A Minibinder for a Bacterial Cold Shock Domain

A tryptophan stood out among the aromatic side chains on the β-sheet of the target, a cold shock domain-containing protein from Gammaproteobacteria. Charged loops bordered this face, against which a 78-residue minibinder was modelled. All structures and effects on binding here were a prediction model's estimates, not measurements.

Target sequence: MSERHLGTVKWFNERKGYGFIAQENGDDVFVHYREIRGEGFKTLTEGQRVEFSLTTRDKGPAAEDVAPAD

Starting binder: GKLTVEVIIDKKTGTIYVDVEDEKGNSIVFFLSPKYKYSVPVYIVVNDKLTAIFIPRKKAIKLAKEFIKKANSVKIIN

The two are predicted to dock like this:
Amino acid sequence: MSERHLGTVKWFNERKGYGFIAQENGDDVFVHYREIRGEGFKTLTEGQRVEFSLTTRDKGPAAEDVAPAD
Amino acid sequence: GKLTVEVIIDKKTGTIYVDVEDEKGNSIVFFLSPKYKYSVPVYIVVNDKLTAIFIPRKKAIKLAKEFIKKANSVKIIN
Repeated sequence: MSERHLGTVKWFNERKGYGFIAQENGDDVFVHYREIRGEGFKTLTEGQRVEFSLTTRDKGPAAEDVAPAD
Repeated sequence: GKLTVEVIIDKKTGTIYVDVEDEKGNSIVFFLSPKYKYSVPVYIVVNDKLTAIFIPRKKAIKLAKEFIKKANSVKIIN
């Protein structure tokens, strides 16, 4: 069971399909559009609150299963 | 094809993102964070598939120094 983290989308480039999520008490986290929960056009907006799981620590931070928070 | 190179600097944190993208949408993103002490993540997107490698920070610095030093020794063939 993966721990869920909270963050705020720092930027997301829709054309490239990736961006970064800022954490309050952590480093920025990479997010690829394939990890955004849902169907259809998967995108995130700067300032959007999200919840997500992190990859293993030895591989560095990337977000998994990214969903809206609130 | 033409490459695009974008350097994004977050002045508040000192974090730097270096993004290299080709015309096909393949990209390499270097994540240079003051808070991520032990490694430099490199996110690689090819054919819409993400792969990541994590270079130990000391090795990444050594590689960069070697690249700069060697780049001027390469003979350009016209």

Each trial made one or more swaps in the parent sequence, meaning the best binder found up to that point.

The first trial changed glutamate 6 to tyrosine in the binder's first strand, where Glu6 had formed a salt bridge with the target's Lys16. Under this swap, the predicted interface became much stronger, and the variant became the parent sequence. Tyr6 hydrogen-bonded to the target's Arg15. The binder's Asp19 left Lys16 and settled against the target's Tyr18, while its Glu21 and Ser27 gained hydrogen bonds to the target's Asn13 and Tyr18. The benefit may have come from this wider rearrangement.

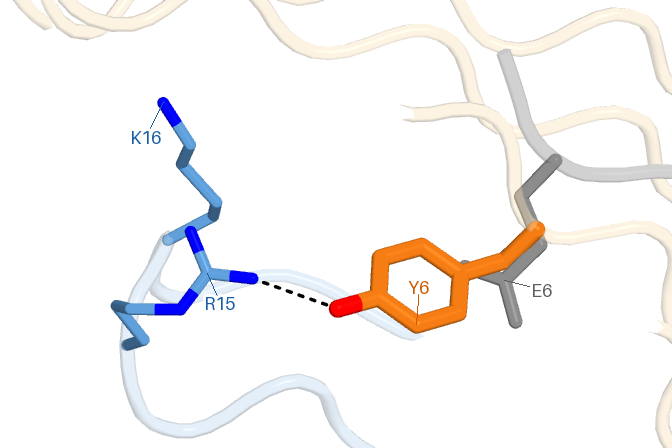
Glutamate 6 to tyrosine near the target's Arg15 and Lys16, with the old side chain gray, the new one orange and target residues blue. Here and below, any dashes link polar atoms that lie close in one sampled model; the text follows the consensus of the predictions, so the two can differ.

Alanine 52 to proline altered a fifth-strand residue that lay against the target's Gly60. With proline in place, predicted binding stayed about level, and the parent sequence was kept. Pro52 touched the same glycine, suggesting that either compact side chain fitted.

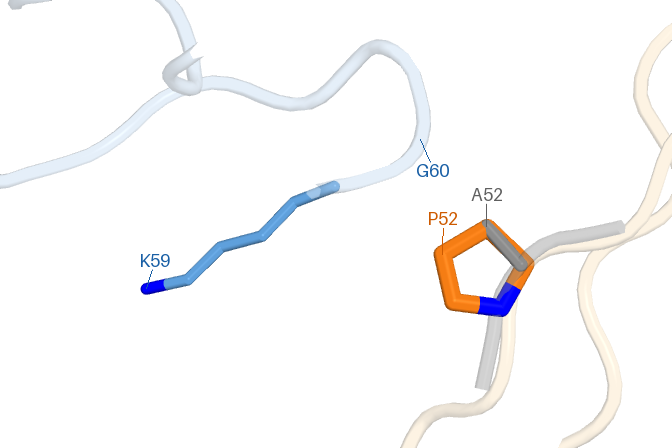
Alanine 52 to proline, with the target's Lys59 and Gly60.

Tyrosine 43 to proline replaced a fourth-strand ring that touched the target's Phe20, Phe30 and Pro61 and hydrogen-bonded to the Pro61 backbone. Judged against the parent sequence, the variant's modelled hold was far looser, and no reliable complex emerged. Proline probably could not span these contacts and may also have distorted the strand.

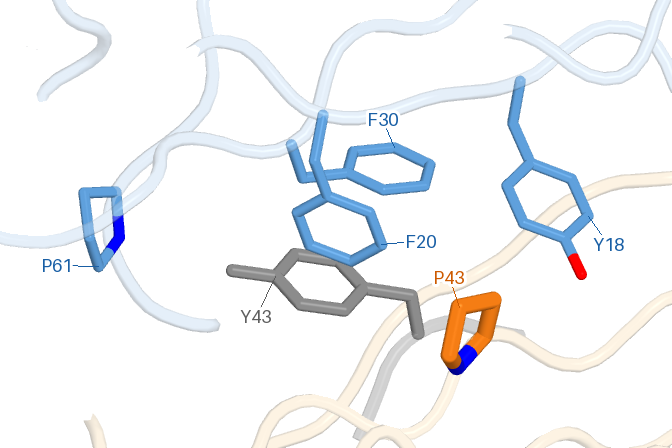
Tyrosine 43 to proline, with the target's Tyr18, Phe20, Phe30 and Pro61.

The next trial combined phenylalanine 31 to asparagine, phenylalanine 54 to leucine and lysine 75 to arginine. Phe31, in the third strand, had touched the target's Phe20, Asp27 and Asp28; Phe54, in the fifth, its Gly60 and Pro61; and Lys75, in the sixth, nothing steadily. The combination was predicted to enhance affinity and was carried forward. Asn31 kept Phe20, Leu54 met the target's Lys59, and Arg75 had no steady partner. The binder's Lys35 and Tyr36 gained hydrogen bonds to the target's Gly26 backbone and Asp27. Removing a greasy ring from beside two aspartates may have helped, but no swap could be credited alone.

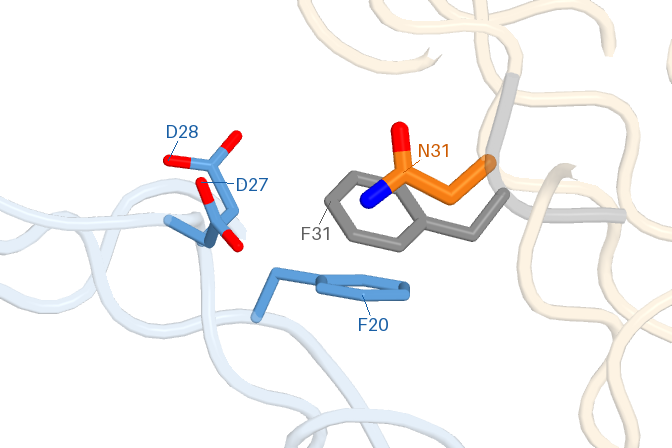
Phenylalanine 31 to asparagine, with the target's Phe20, Asp27 and Asp28.

Aspartate 19 to glutamine was paired with tyrosine 43 to methionine. Asp19, in the second strand, had hydrogen-bonded to the target's Asn13 and Tyr18, and Tyr43 now reached its Gly60 too. The computed verdict on binding was strongly unfavorable, with no dependable placement of the binder. Methionine lacked the ring and hydroxyl, and glutamine altered both reach and charge, so either could have contributed.

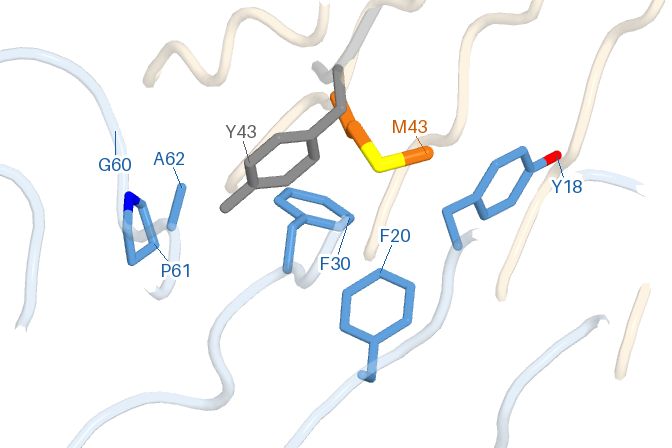
Tyrosine 43 to methionine, with the target's Tyr18, Phe20, Phe30 and Gly60 to Ala62.

Glutamate 21 to glutamine, tyrosine 43 to tryptophan and valine 45 to isoleucine came together. Glu21 had engaged the target's Asn13, Arg15 and Lys16, Tyr43 its phenylalanines and Gly60–Pro61 loop, and Val45 its His32. The swaps made predicted binding much weaker and left the arrangement uncertain. Losing the salt bridge to Arg15 or crowding the fourth strand could have explained this.

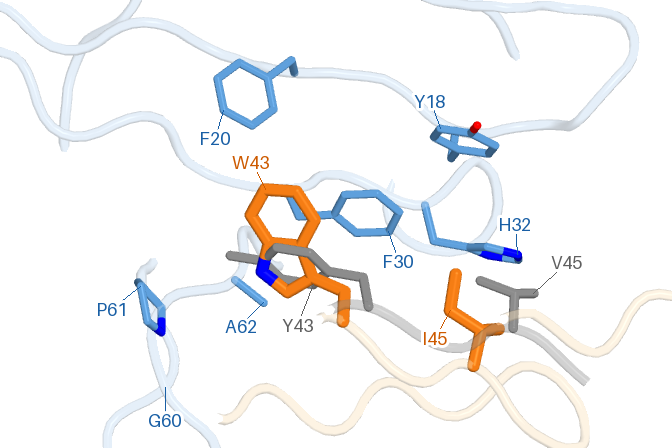
Tyrosine 43 to tryptophan and valine 45 to isoleucine, with target residues including Phe20, Phe30, His32 and Pro61.

Another trial joined isoleucine 8 to glutamate, asparagine 31 to serine and proline 41 to alanine. The old residues had rested against the target's Trp11, Phe20 and Pro61, respectively. Under these swaps, the predicted interface weakened sharply, and no convincing complex formed. A charge against the tryptophan ring was a plausible cost, although the two shortened side chains might also have mattered.

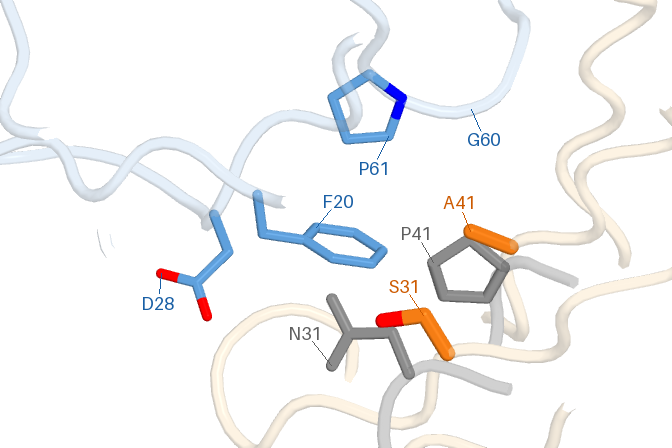
Proline 41 to alanine and asparagine 31 to serine, with the target's Phe20, Asp28, Gly60 and Pro61.

Alanine 52 to phenylalanine changed a residue that by now touched the target's Asp58 and made backbone hydrogen bonds to Asp58 and Lys59. With phenylalanine in place, modelled binding fell steeply. The ring lay across the target's Lys59, Gly60 and Pro61, while the binder's Tyr43 lost contact with Gly60 and Pro61. The added bulk apparently displaced the tyrosine from this loop.

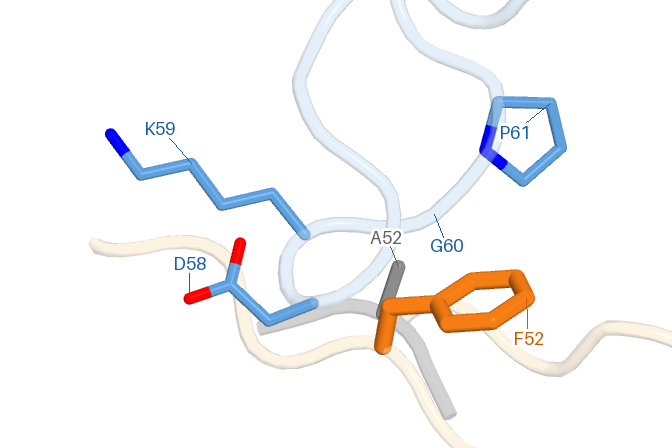
Alanine 52 to phenylalanine, with the target's Asp58, Lys59, Gly60 and Pro61.

Alanine 52 to proline then returned alongside leucine 63 to isoleucine. Ala52 had lain along the target's Asp58 and Lys59, whereas Leu63, in the binder's helix, had no steady target contact. Relative to the parent sequence, the predicted hold was firmer, and both swaps were adopted. Pro52 only grazed the target's Lys59 and Gly60, Ile63 stayed out of contact, and the binder's Val29 reached the target's Phe30. These contacts did not clearly explain the gain, and proline alone had been neutral in an earlier parent sequence.

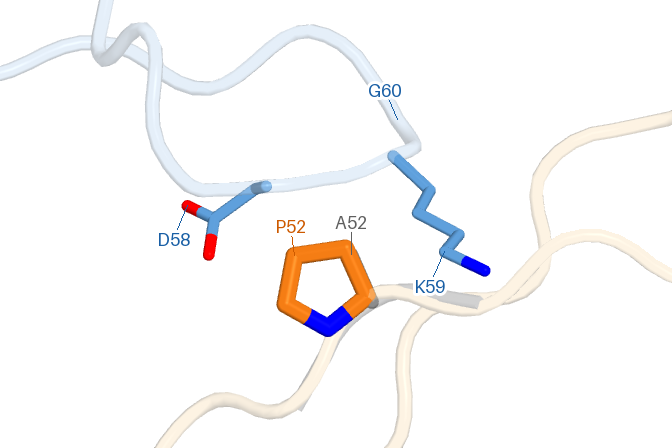
Alanine 52 to proline, with the target's Asp58, Lys59 and Gly60.

Leucine 54 to arginine replaced a side chain resting on the target's Lys59. The swap was predicted to be roughly neutral for affinity and was not retained. Arg54 kept that contact and hydrogen-bonded to the Lys59 backbone, and the binder's Lys35 gained a salt bridge with the target's Asp27. The cost of shedding water may have offset these polar additions.

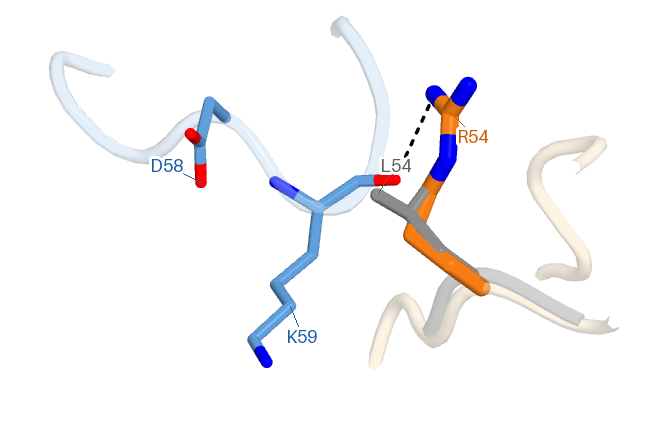
Leucine 54 to arginine, with the target's Asp58 and Lys59.

Valine 29 to isoleucine, leucine 54 to tyrosine and arginine 75 to tyrosine followed. Val29, in the third strand, had nestled among the target's Trp11, Tyr18, Phe20 and Phe30. Leu54 had touched its Lys59, and Arg75 had acquired a salt bridge with its Glu46. The computed effect on binding was very unfavorable, and the binder found no reliable position. Crowding among the rings and loss of the salt bridge were both possible causes.

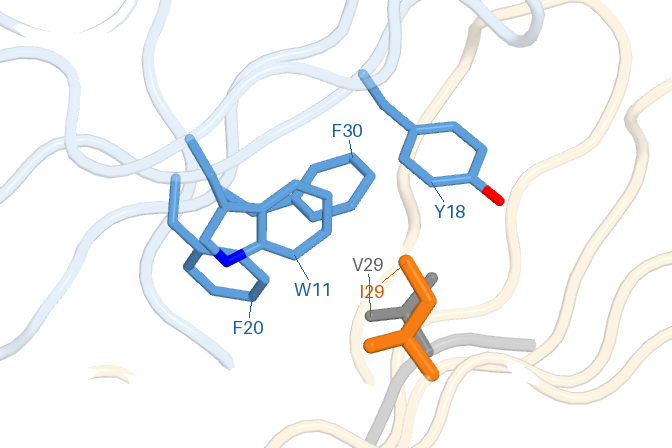
Valine 29 to isoleucine, laid onto the parent sequence's pose, with the target's Trp11, Tyr18, Phe20 and Phe30.

Tyrosine 43 to serine accompanied aspartate 48 to serine. Tyr43 had bridged the target's phenylalanines and Gly60–Pro61 loop. Asp48, in a binder loop, had touched the target's His32, hydrogen-bonded to Tyr33 and formed a salt bridge with Arg34. The pair made predicted binding far weaker, yielding no trustworthy complex. Serine was probably too short to replace either residue.

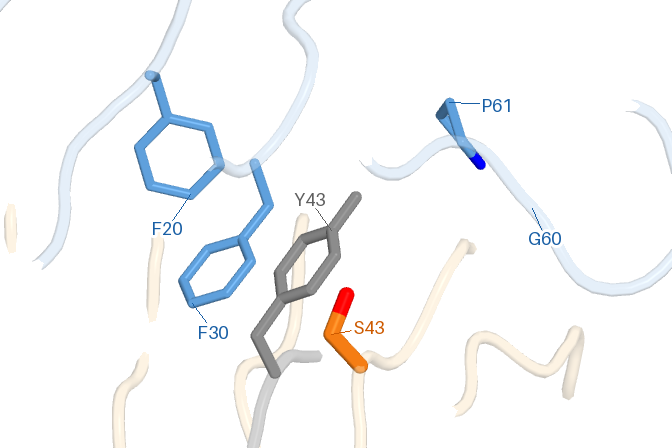
Tyrosine 43 to serine, with the target's Phe20, Phe30, Gly60 and Pro61.

Tyrosine 17 to phenylalanine was tried with asparagine 31 to methionine. Tyr17, in the second strand, had lain against the target's Lys10, Trp11 and Phe20 and hydrogen-bonded to Lys10 and Asp28; Asn31 had touched Phe20. Under these swaps, the modelled interface became weaker. Phe17 kept the ring contacts but lost the hydrogen bonds, and Met31 reached both Phe20 and Asp28. The binder's Asp10 also came near the like-charged Asp28 of the target, and its Arg75 lost the salt bridge. This charged edge seemed to prefer polar partners, though neither swap was tested alone.

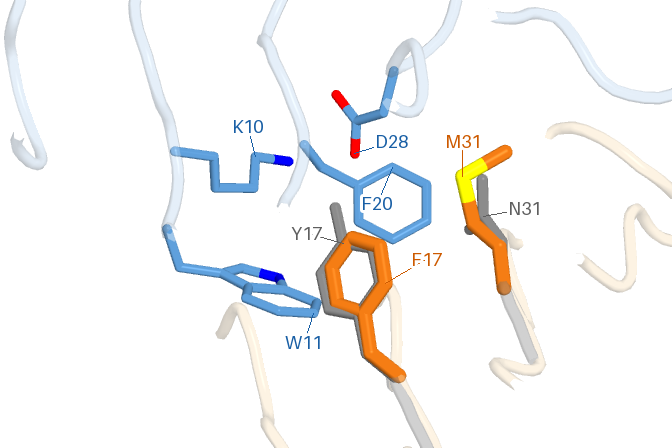
Tyrosine 17 to phenylalanine and asparagine 31 to methionine, with the target's Lys10, Trp11, Phe20 and Asp28.

Leucine 54 to glutamate revisited the contact with the target's Lys59. With glutamate in place, predicted binding dropped sharply, and no well-defined complex remained. Since leucine and arginine had both been tolerated, repulsion from the target's nearby Asp58 may have outweighed any attraction to the lysine.

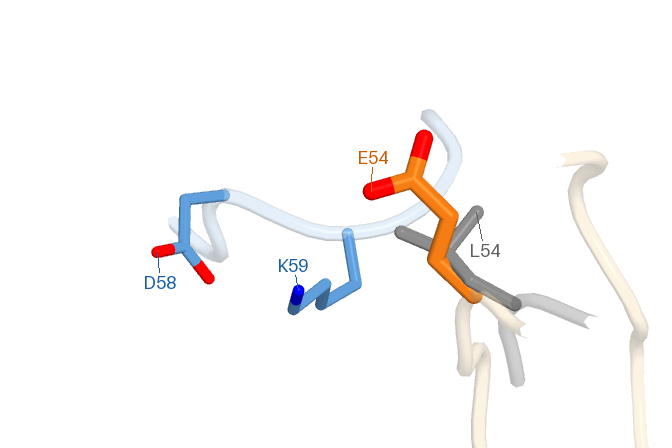
Leucine 54 to glutamate, with the target's Asp58 and Lys59.

Valine 29 to methionine was combined with valine 45 to threonine. Val29 had sat within the target's aromatic cluster, while Val45 only brushed its Tyr18, Phe30 and His32. Compared with the parent sequence, the predicted hold was much looser. Met29 kept Trp11, Tyr18 and Phe20 but lost Phe30, and Thr45 remained marginal. The binder's Asp19 and Glu21 both lost hydrogen bonds to the target's Asn13. The longer methionine may have unseated the sheet, although threonine could have shared responsibility.

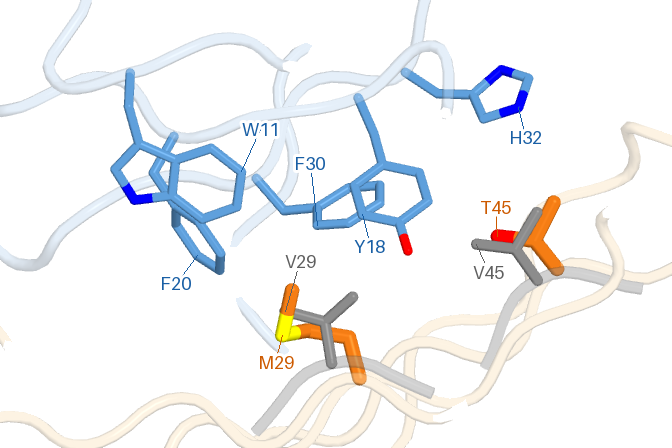
Valine 29 to methionine and valine 45 to threonine, with the target's Trp11, Tyr18, Phe20, Phe30 and His32.

Tyrosine 43 to methionine was then made alone, replacing the ring that touched the target's Phe20, Phe30, Gly60 and Pro61. The swap was predicted to reduce affinity greatly, and no credible complex emerged. A flexible hydrophobic chain apparently could not replace a flat ring with a hydrogen bond to the target's backbone.

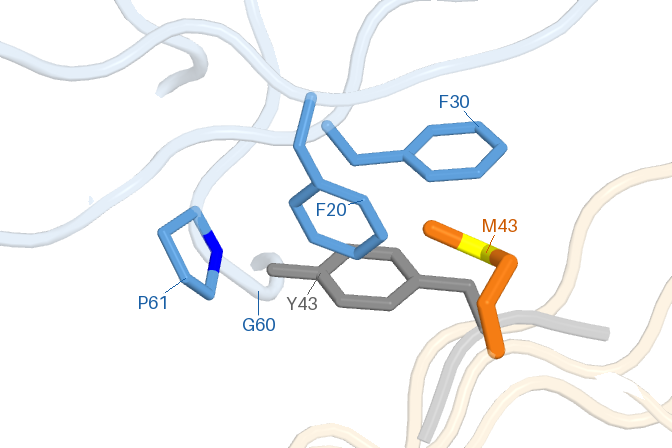
Tyrosine 43 to methionine, with the target's Phe20, Phe30, Gly60 and Pro61.

The best design overall was the one from the ninth trial, carrying Tyr6, Asn31, Pro52, Leu54, Ile63 and Arg75. Its interface was confidently modelled, and its predicted binding far exceeded that of the starting binder.

Final binder: GKLTVYVIIDKKTGTIYVDVEDEKGNSIVFNLSPKYKYSVPVYIVVNDKLTPILIPRKKAIKIAKEFIKKANSVRIIN

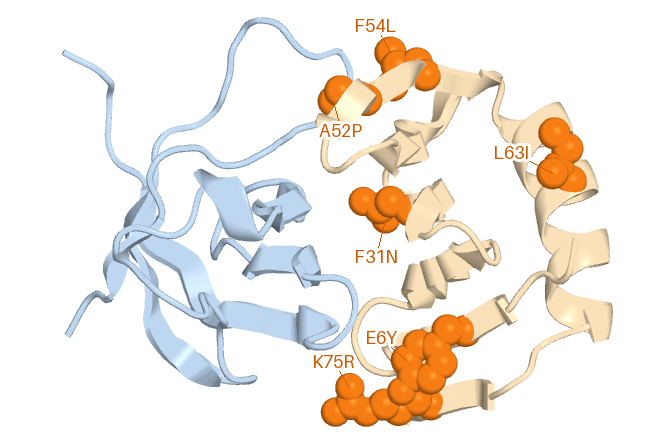
The final complex, with the target pale blue, the binder pale orange and side chains that differ from the start as orange spheres.

The predictions favored covering the target's aromatic face with the binder's Ile8, Tyr17, Val29 and Tyr43. Tyr43 had the clearest support, since every variant lacking it fared far worse. Evidence for a nonpolar residue at 8, a hydroxyl-bearing ring at 17 and a small branched residue at 29 came only from combined swaps, as did that for asparagine at 31. Around the rim, the favored design matched the binder's Asp19 and Glu21 to the target's Asn13, Tyr18 and Arg15, its Asp48 to the target's Tyr33 and Arg34, and its Arg75 to the target's Glu46. Tyrosine was preferred over glutamate at binder position 6, although it kept no steady contact in the final model. Beside the target's Asp58–Pro61 loop, the predictions favored a compact residue at 52 and leucine or arginine at 54, and argued against a bulky ring at the former or a negative charge at the latter.